The target is the viral A-type inclusion protein from Zhouia, possibly just one domain of it.

Target sequence: MKTIKTAFSLFALLLMISCGNDNSKQEVFDSLKKEVLKVHDEVMPKMGKINTLITELDSKIDTTEMGKSYEKAKQELEESHDMMMSWMKNFGDQFGGTIAKDSLDKKIQLLEQEDIKVNDLKEKINSSIKNAEDLLGNQ

Starting minibinder: MNAFAEFNLERLEAIAEKYGIEDELEKLLEKYEKEFEKQGPKDESEEFKFFIKMWNAFMKLVKKKKSKSSGKKSKKSKQ

Predicted complex (target, then binder):
């Protein structure tokens, strides 16, 4: 269980940043964006594995109960692929390029929500890969 | 350049700078840019598959660089 002291330390660091400098919100934005992008960069190399697993599962699909399990695993991988693609497009549209200074408070708030979304996406992608590997590797 | 392409290129460039493989990334981008110009993808799904291929090829370069640079951190003055 994380301690309350750890959470307070992060808040204290944020409060220490500004002494009449307009750059502090830009630095918070950049730091949050970097954290979100770190998760994305971790997951992107795994996306090629998804395509390989879909091809392998597709060859095993049939009307048996096991064949239907392969089909469900393939569908979960296809959903993971589409969700990552959609996430990247939406993230690029929302947070790409230069952010106007009077929008920074709103964009920071959106990035905090995005951190949750990208970690949920990572877990979904990892789970779909593991499920497919378990089905295929335990033959 | 659309936001999807700009996003991916920005990430690849940031990582290439971190590992000192900007030249290798440039060659990789030229390969895929020629392929993209000759026959662009039909839809967003095909475009994403192009970037997945690029990411996988790039991560092989990163892995290769990490193995070679495990005890060496010299900078070259020209290339």
């Amino acid at each position: 269980m994380k301690t309350i002291k750890t959470a307070f330390s992060l808040f204290a660091l944020l409060l220490m940043i500004s002494c009449g400098n307009d750059n502090s919100k830009q630095e918070v934005f950049d730091s949050l964006k970097k954290e979100v992008l770190k998760v994305h960069d971790e997951v992107m190399p795994k996306m090629g594995k998804i395509n390989t697993l879909i091809t392998e599962l597709d060859s095993k699909i049939d009307t048996t109960e096991m064949g239907k399990s392969y089909e469900k695993a393939k569908q979960e991988l296809e959903e993971s692929h589409d969700m990552m693609m959609s996430w990247m497009k939406n993230f690029g549209d929302q947070f790409g390029g230069t952010i106007a200074k009077d929008s920074l408070d709103k964009k920071i708030q959106l990035l905090e929500q995005e951190d949750i979304k990208v970690n949920d996406l990572k877990e979904k992608i990892n789970s779909s890969i593991k499920n497919a590997e378990d089905l295929l590797g335990n033959q | 350049m659309n936001a999807f392409a700009e996003f991916n290129l920005e990430r690849l460039e940031a990582i290439a700078e971190k590992y000192g493989i900007e030249d290798e990334l440039e060659k990789l981008l030229e390969k895929y840019e020629k392929e993209f110009e000759k026959q662009g993808p039909k839809d967003e799904s095909e475009e994403f598959k192009f970037f997945i291929k690029m990411w996988n090829a790039f991560m092989k370069l990163v892995k290769k660089k990490k193995s070679k640079s495990s005890g060496k951190k010299s900078k070259k003055s020209k290339q």

All structures and binding effects described here were computed, and none was measured.

The first mutant, F48L, was predicted to destabilize the complex severely. In the starting design, Phe48 on the binder's third helix lay against target Met44, Met47, His81, Met84, Met85 and Met88. With leucine there, the binder could not be placed reliably. Methionine side chains are flexible and mould well around an aromatic ring, so the smaller, branched leucine probably fitted this patch poorly.

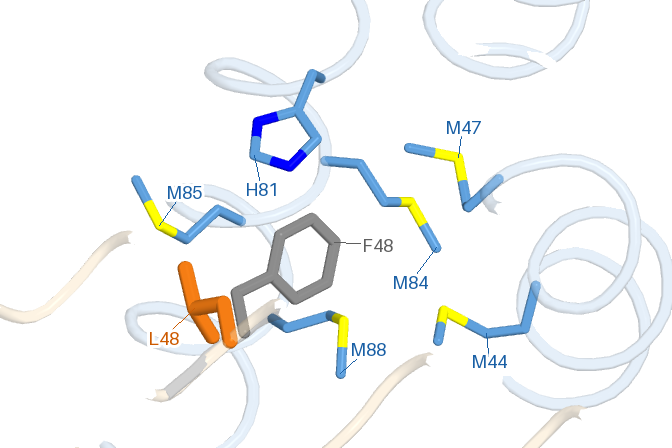
F48L overlaid on the earlier pose, with the old side chain gray, the new one orange, and target Met44, Met47, His81, Met84, Met85 and Met88 blue. Here and below, any dashes link polar atoms that lie close in one sampled model; a bond that most other predictions lack is treated as absent in the text.

F4R, also made in the starting design, gave a large predicted loss. Phe4, on the binder's first helix, had rested on target Met88, and the arginine mutant had no dependable binding mode. A likely reason is that a charged group is costly to bury against a nonpolar surface.

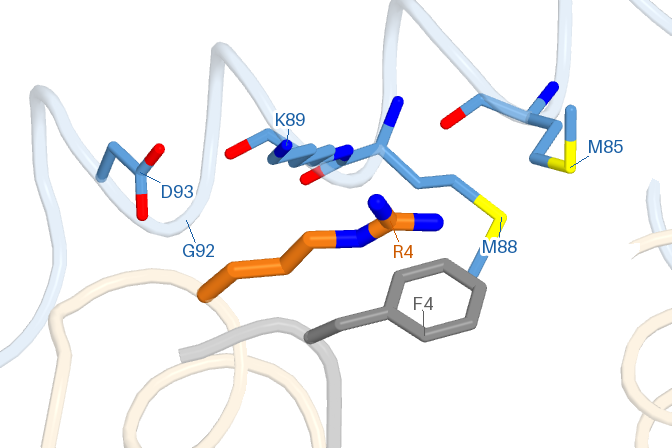
F4R overlaid on the earlier pose, near target Met85, Met88, Lys89, Gly92 and Asp93.

A3I/E6R/K49N was predicted to stabilize the complex and became the parent sequence. On the binder's third helix, Lys49 had only grazed target His81, whereas Asn49 hydrogen-bonded to both His81 and Asn51 of the target. Its short amide can donate and accept hydrogen bonds, which suits such partners. On the first helix, Ala3 had brushed target Asp93, and Ile3 was similarly marginal beside target Met88, Gly92 and Asp93. Position 6 had no lasting contact before or after, while binder Phe4 picked up target Met85. The hydrogen bonds are a plausible source of the gain, but the edits came together and none can be credited alone.

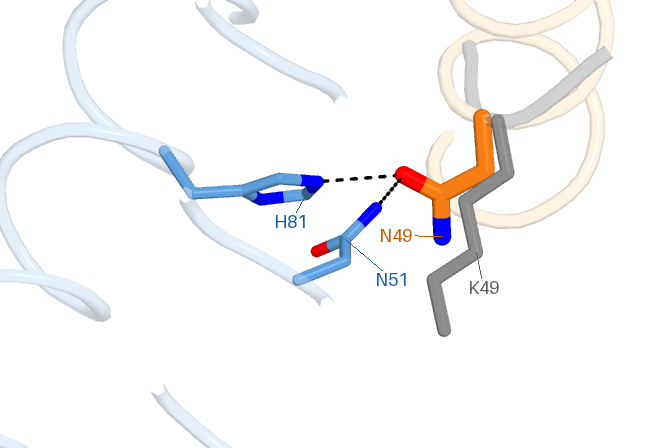
K49N with target Asn51 and His81, the old binder overlaid on the new pose.

With F48G came a predicted loss against the new parent sequence. Removing the ring gave up its packing on target Met44, His81, Met84 and Met88, leaving only a glancing contact with Met85. Binder Ile52 picked up that methionine, but binder Phe7, Arg11 and Trp55 lost their packing on target Trp87, Asp41 and Pro45, respectively. The ring thus seemed to help seat both helices. The contacts did not explain why glycine cost less than leucine had in the starting design.

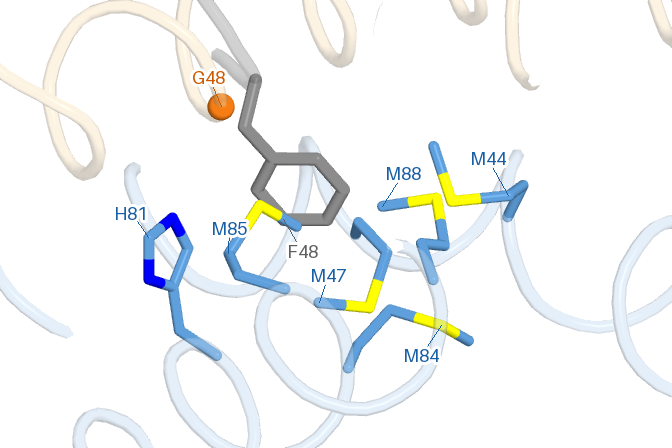
F48G with target Met44, Met47, His81, Met84, Met85 and Met88.

W55L was predicted to destabilize the complex sharply. Trp55, farther along the binder's third helix, had spread across target His40, Asp41, Met44 and Pro45, and no credible pose emerged with leucine. The broad indole can cover a methionine and a proline while also lying against polar neighbours. Leucine kept the hydrophobic character but presumably lacked the necessary reach and flat face.

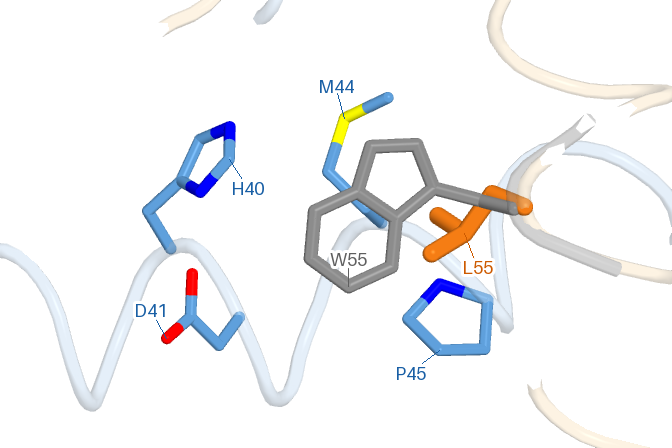
W55L overlaid on the earlier pose, near target His40, Asp41, Met44 and Pro45.

For W55Y, the predicted loss was also large. Tyrosine offered an aromatic ring to the same stretch of the target, from His40 to Pro45, yet the binder's placement was again uncertain. Taken with the leucine result, this suggested that the site depended on the size and shape of tryptophan's fused rings.

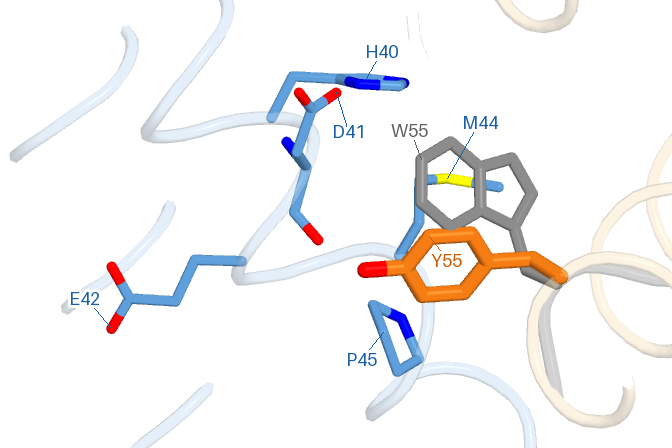
W55Y overlaid on the earlier pose, near target His40, Asp41, Glu42, Met44 and Pro45.

R11M produced a large predicted loss. Arg11, on the binder's first helix, had packed against target Leu37 and Asp41 and formed a salt bridge with the aspartate. The methionine mutant found no reliable pose. Methionine can imitate arginine's nonpolar stem but offers nothing to a carboxylate, which pointed to the charged tip as important.

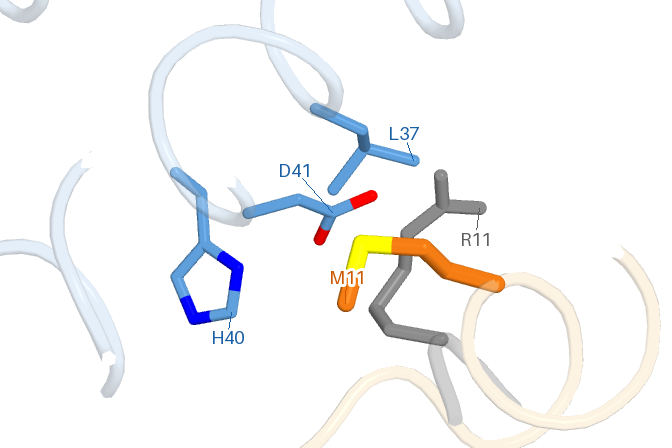
R11M overlaid on the earlier pose, near target Leu37, His40 and Asp41.

N49Q was predicted to destabilize the complex greatly. Where binder Asn49 had hydrogen-bonded to target Asn51 and His81, glutamine made only faint contact with them. Binder Phe7 also left target Leu37, His40 and Trp87 and picked up Lys89, while binder Phe51 gained target Met44. The amide was unchanged, so the extra methylene probably carried it out of hydrogen-bonding position. This single edit supported the idea that Asn49 mattered to the parent sequence.

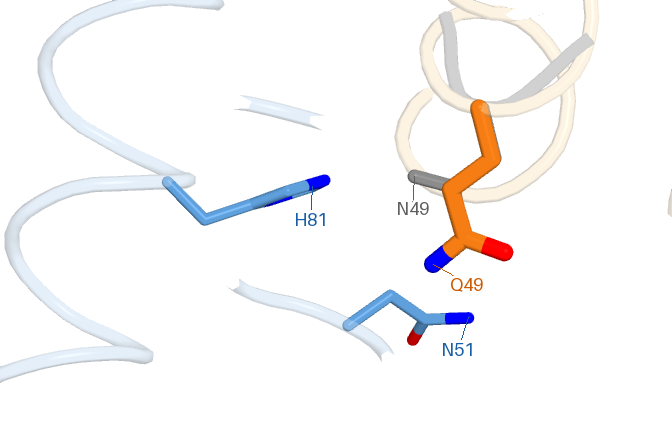
N49Q with target Asn51 and His81.

A large predicted loss followed from R11V. As with methionine, no trustworthy pose remained once binder Arg11's contacts with target Leu37 and Asp41 were taken away. Valine is short and uncharged, so it could hardly supply either the reach or the salt bridge. Its branching close to the backbone also suits a helix less well.

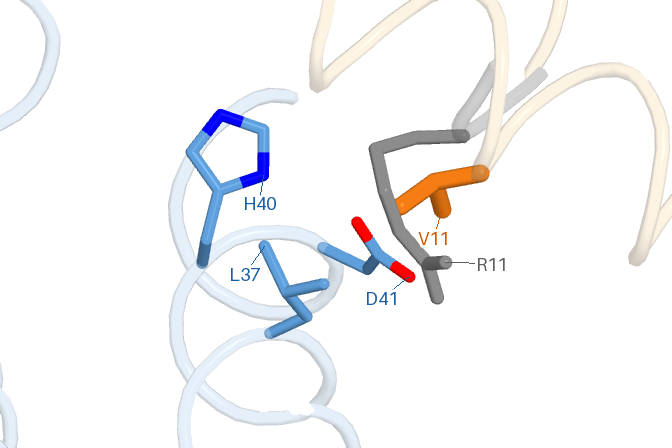
R11V overlaid on the earlier pose, near target Leu37, His40 and Asp41.

F7Y was predicted to destabilize the complex. Phe7, on the binder's first helix, had nestled among target Leu37, His40, Trp87, Met88 and Phe91, whereas Tyr7 lay against target Lys89 instead. Binder Asn8 gained a hydrogen bond to target His40, and binder Phe51 met target Met44 and Met88. However, binder Ile15, Phe48 and Trp55 lost target Asp41, Met44 and Pro45, respectively. The largely hydrophobic pocket seemed to lack room or a polar partner for the added hydroxyl, so that the interface rearranged.

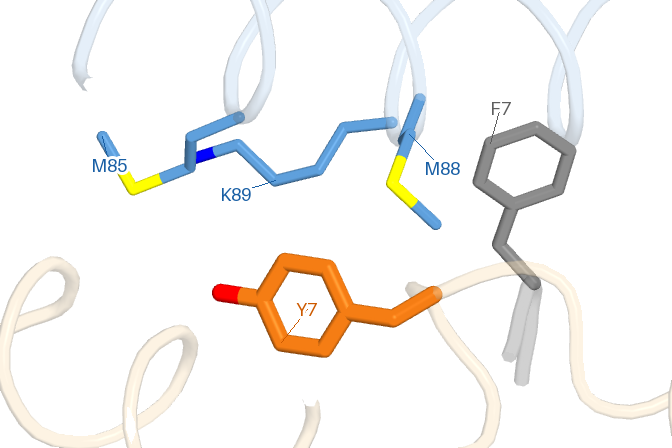
F7Y with target Met85, Met88 and Lys89, the old binder overlaid on the new pose.

F4I brought a predicted gain and was carried forward in the parent sequence. Binder Ile4 packed on target Met85, Met88 and Lys89, just as Phe4 had, so the contacts alone did not account for the improvement. A compact aliphatic group may have fitted better between the methionines and the lysine's hydrocarbon stem. Together with the arginine result, this suggested that position 4 needed a nonpolar side chain but did not need a ring.

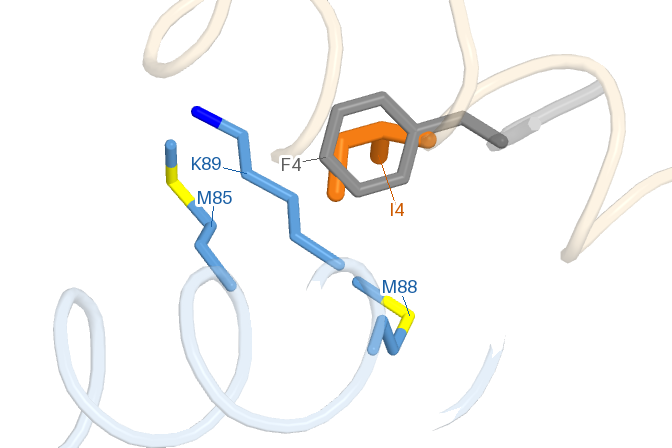
F4I with target Met85, Met88 and Lys89.

N56Q was predicted to stabilize the complex further, and it too joined the parent sequence. Asn56, on the binder's third helix, had touched target Pro45; glutamine kept that contact and extended to target Gly48. Glycine leaves an open spot on a helix surface, which the longer side chain could plausibly cover. The same lengthening had been costly at binder position 49, where the amide was already within hydrogen-bonding reach of its partners.

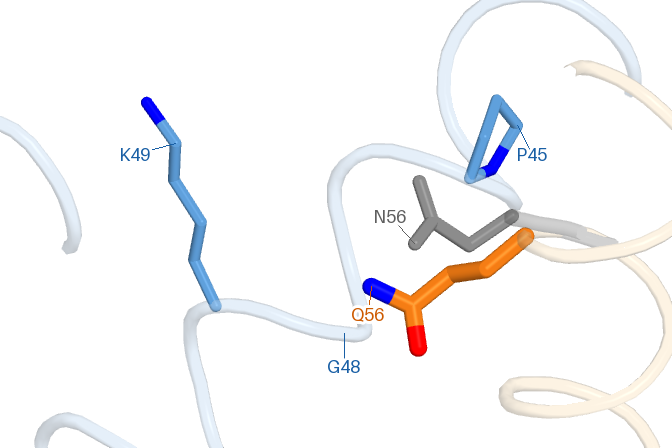
N56Q with target Pro45, Gly48 and Lys49.

The mutant N8H/K38A/S45K gave a large predicted loss. Asn8, on the binder's first helix, had only skimmed target His40, Met44 and Met88, but His8 pressed on both methionines. On the third helix, Ser45 had lightly touched target His81 and Met85, and Lys45 packed on His81. Position 38, on the second helix, stayed without a regular contact. The binder shifted, its Ile4 and Glu44 losing target Met85 and its Trp55 losing target Pro45. Either larger side chain might have pushed it out of place, and the edits could not be separated.

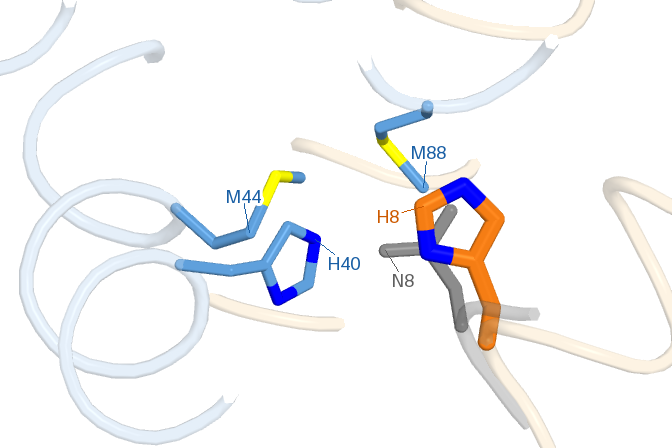
N8H with target His40, Met44 and Met88.

R11H was predicted to destabilize the complex heavily. In place of binder Arg11's packing on target Leu37 and salt bridge to Asp41, there was no well-defined pose. Histidine is polar, but it is shorter than arginine and mostly uncharged at neutral pH. Methionine, valine and histidine all lacked a long side chain ending in a positive charge, the simplest explanation for their shared outcome.

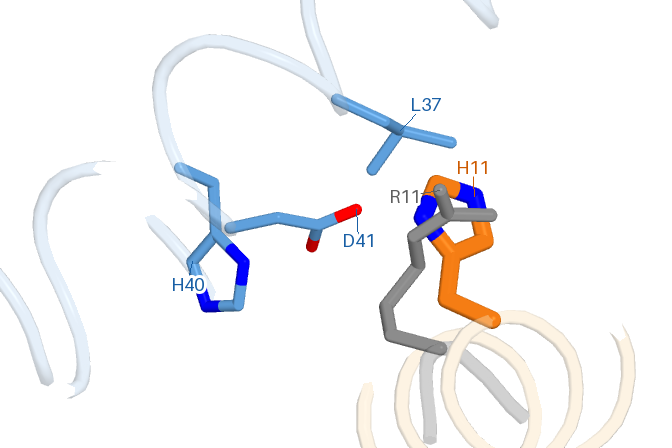
R11H overlaid on the earlier pose, near target Leu37, His40 and Asp41.

N8F resulted in a large predicted loss. The new ring packed on target Met44 and Met88, which binder Asn8 had scarcely reached. Meanwhile, binder Arg11 and Ile15 lost their packing on target Asp41, and binder Gln56 lost target Pro45. Although rings generally suit methionines, this one may have acted as a wedge, gaining local contact at the expense of the surrounding fit. That reading would also fit the earlier mutant containing His8.

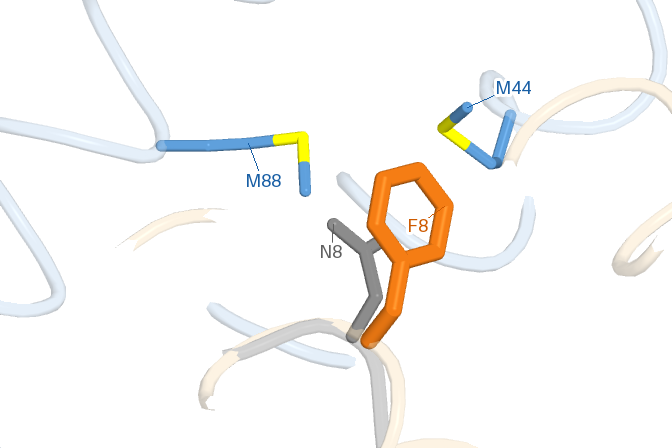
N8F with target Met44 and Met88, the old binder overlaid on the new pose.

E26D/M59V/K64A left the predicted stability essentially unchanged, and the parent sequence was retained. On the binder's third helix, Val59 packed on target Pro45 as Met59 had, so a smaller nonpolar group appeared adequate there. Position 26 on the second helix and position 64 on the third had no persistent target contact before or after, consistent with the neutral result.

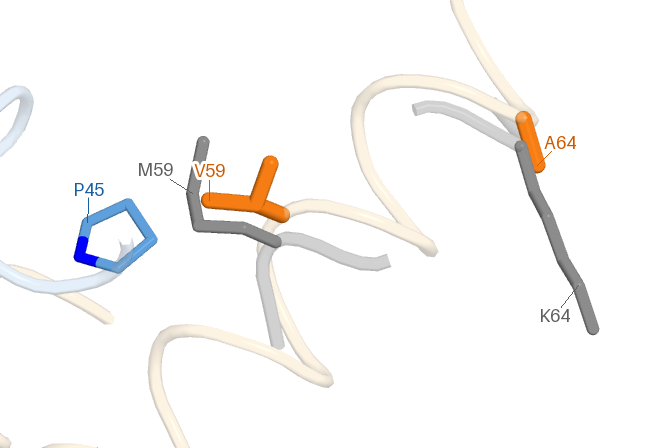
M59V and K64A, with target Pro45.

For N8H/W55F/K68A, the prediction was a large loss. Binder His8 again pressed on target Met44 and Met88, where Asn8 had made little contact. Binder Phe55 kept target Asp41 and Met44 but missed Pro45, which tryptophan had covered, and position 68 had no stable contact either way. Binder Ile3 and Ile52 gained target Asp93 and Met44, while binder Ile4 and Glu44 lost target Met88 and Met85, respectively. Both crowding at position 8 and a smaller ring at 55 fitted earlier results, but neither could be singled out.

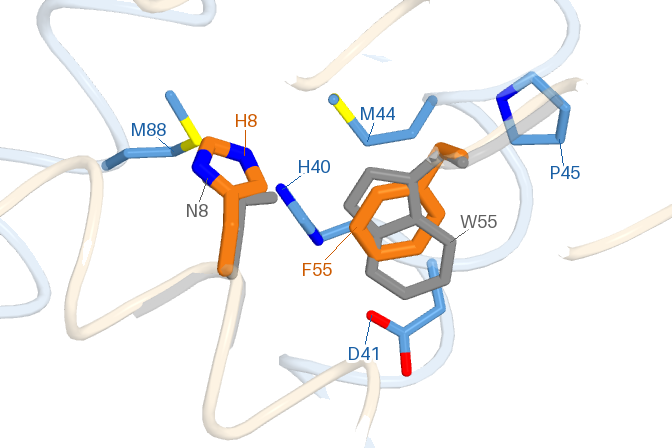
W55F and N8H with target His40, Asp41, Met44, Pro45 and Met88, the old binder overlaid on the new pose.

The best design overall carried A3I/F4I/E6R/K49N/N56Q. It showed a large predicted gain over the starting design, and its interface was modelled with confidence.

Final sequence: MNIIARFNLERLEAIAEKYGIEDELEKLLEKYEKEFEKQGPKDESEEFNFFIKMWQAFMKLVKKKKSKSSGKKSKKSKQ

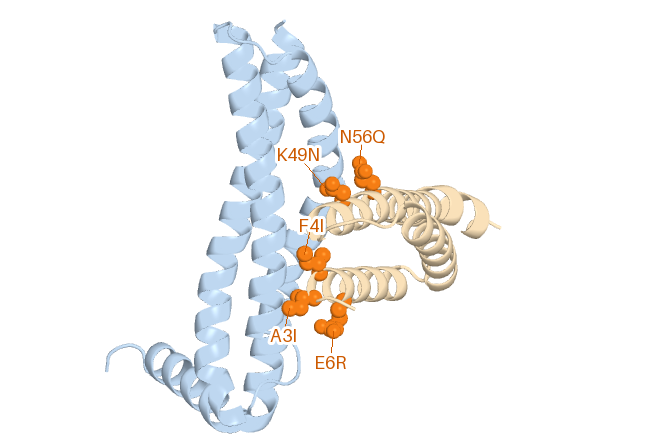
The final complex, with the target pale blue, the binder pale orange, and side chains that differ from the start as orange spheres.

For this helical, methionine-rich target surface, the predictions favored aromatic anchors of particular shapes on the binder's first and third helices. Phe7 suited the pocket of target Leu37, His40, Trp87, Met88 and Phe91, Phe48 suited the methionines around target His81, and Trp55 spanned target Asp41, Met44 and Pro45. The favored polar partners were a long, positive Arg11 for target Asp41 and a short Asn49 amide for target Asn51 and His81.

Around that core, the predictions preferred a compact, nonpolar Ile4 against target Met85, Met88 and Lys89, and a Gln56 long enough to reach target Gly48. Binder Ile15, Ile52 and the Glu44 salt bridge to target Lys89 also belonged to the modelled interface but were never varied, while position 59 appeared to accept methionine or valine. The predictions argued against a charge at binder position 4, a hydroxyl on the ring at 7, a bulky ring at 8, losing the arginine at 11, lengthening the amide at 49, and shrinking the anchors at 48 or 55.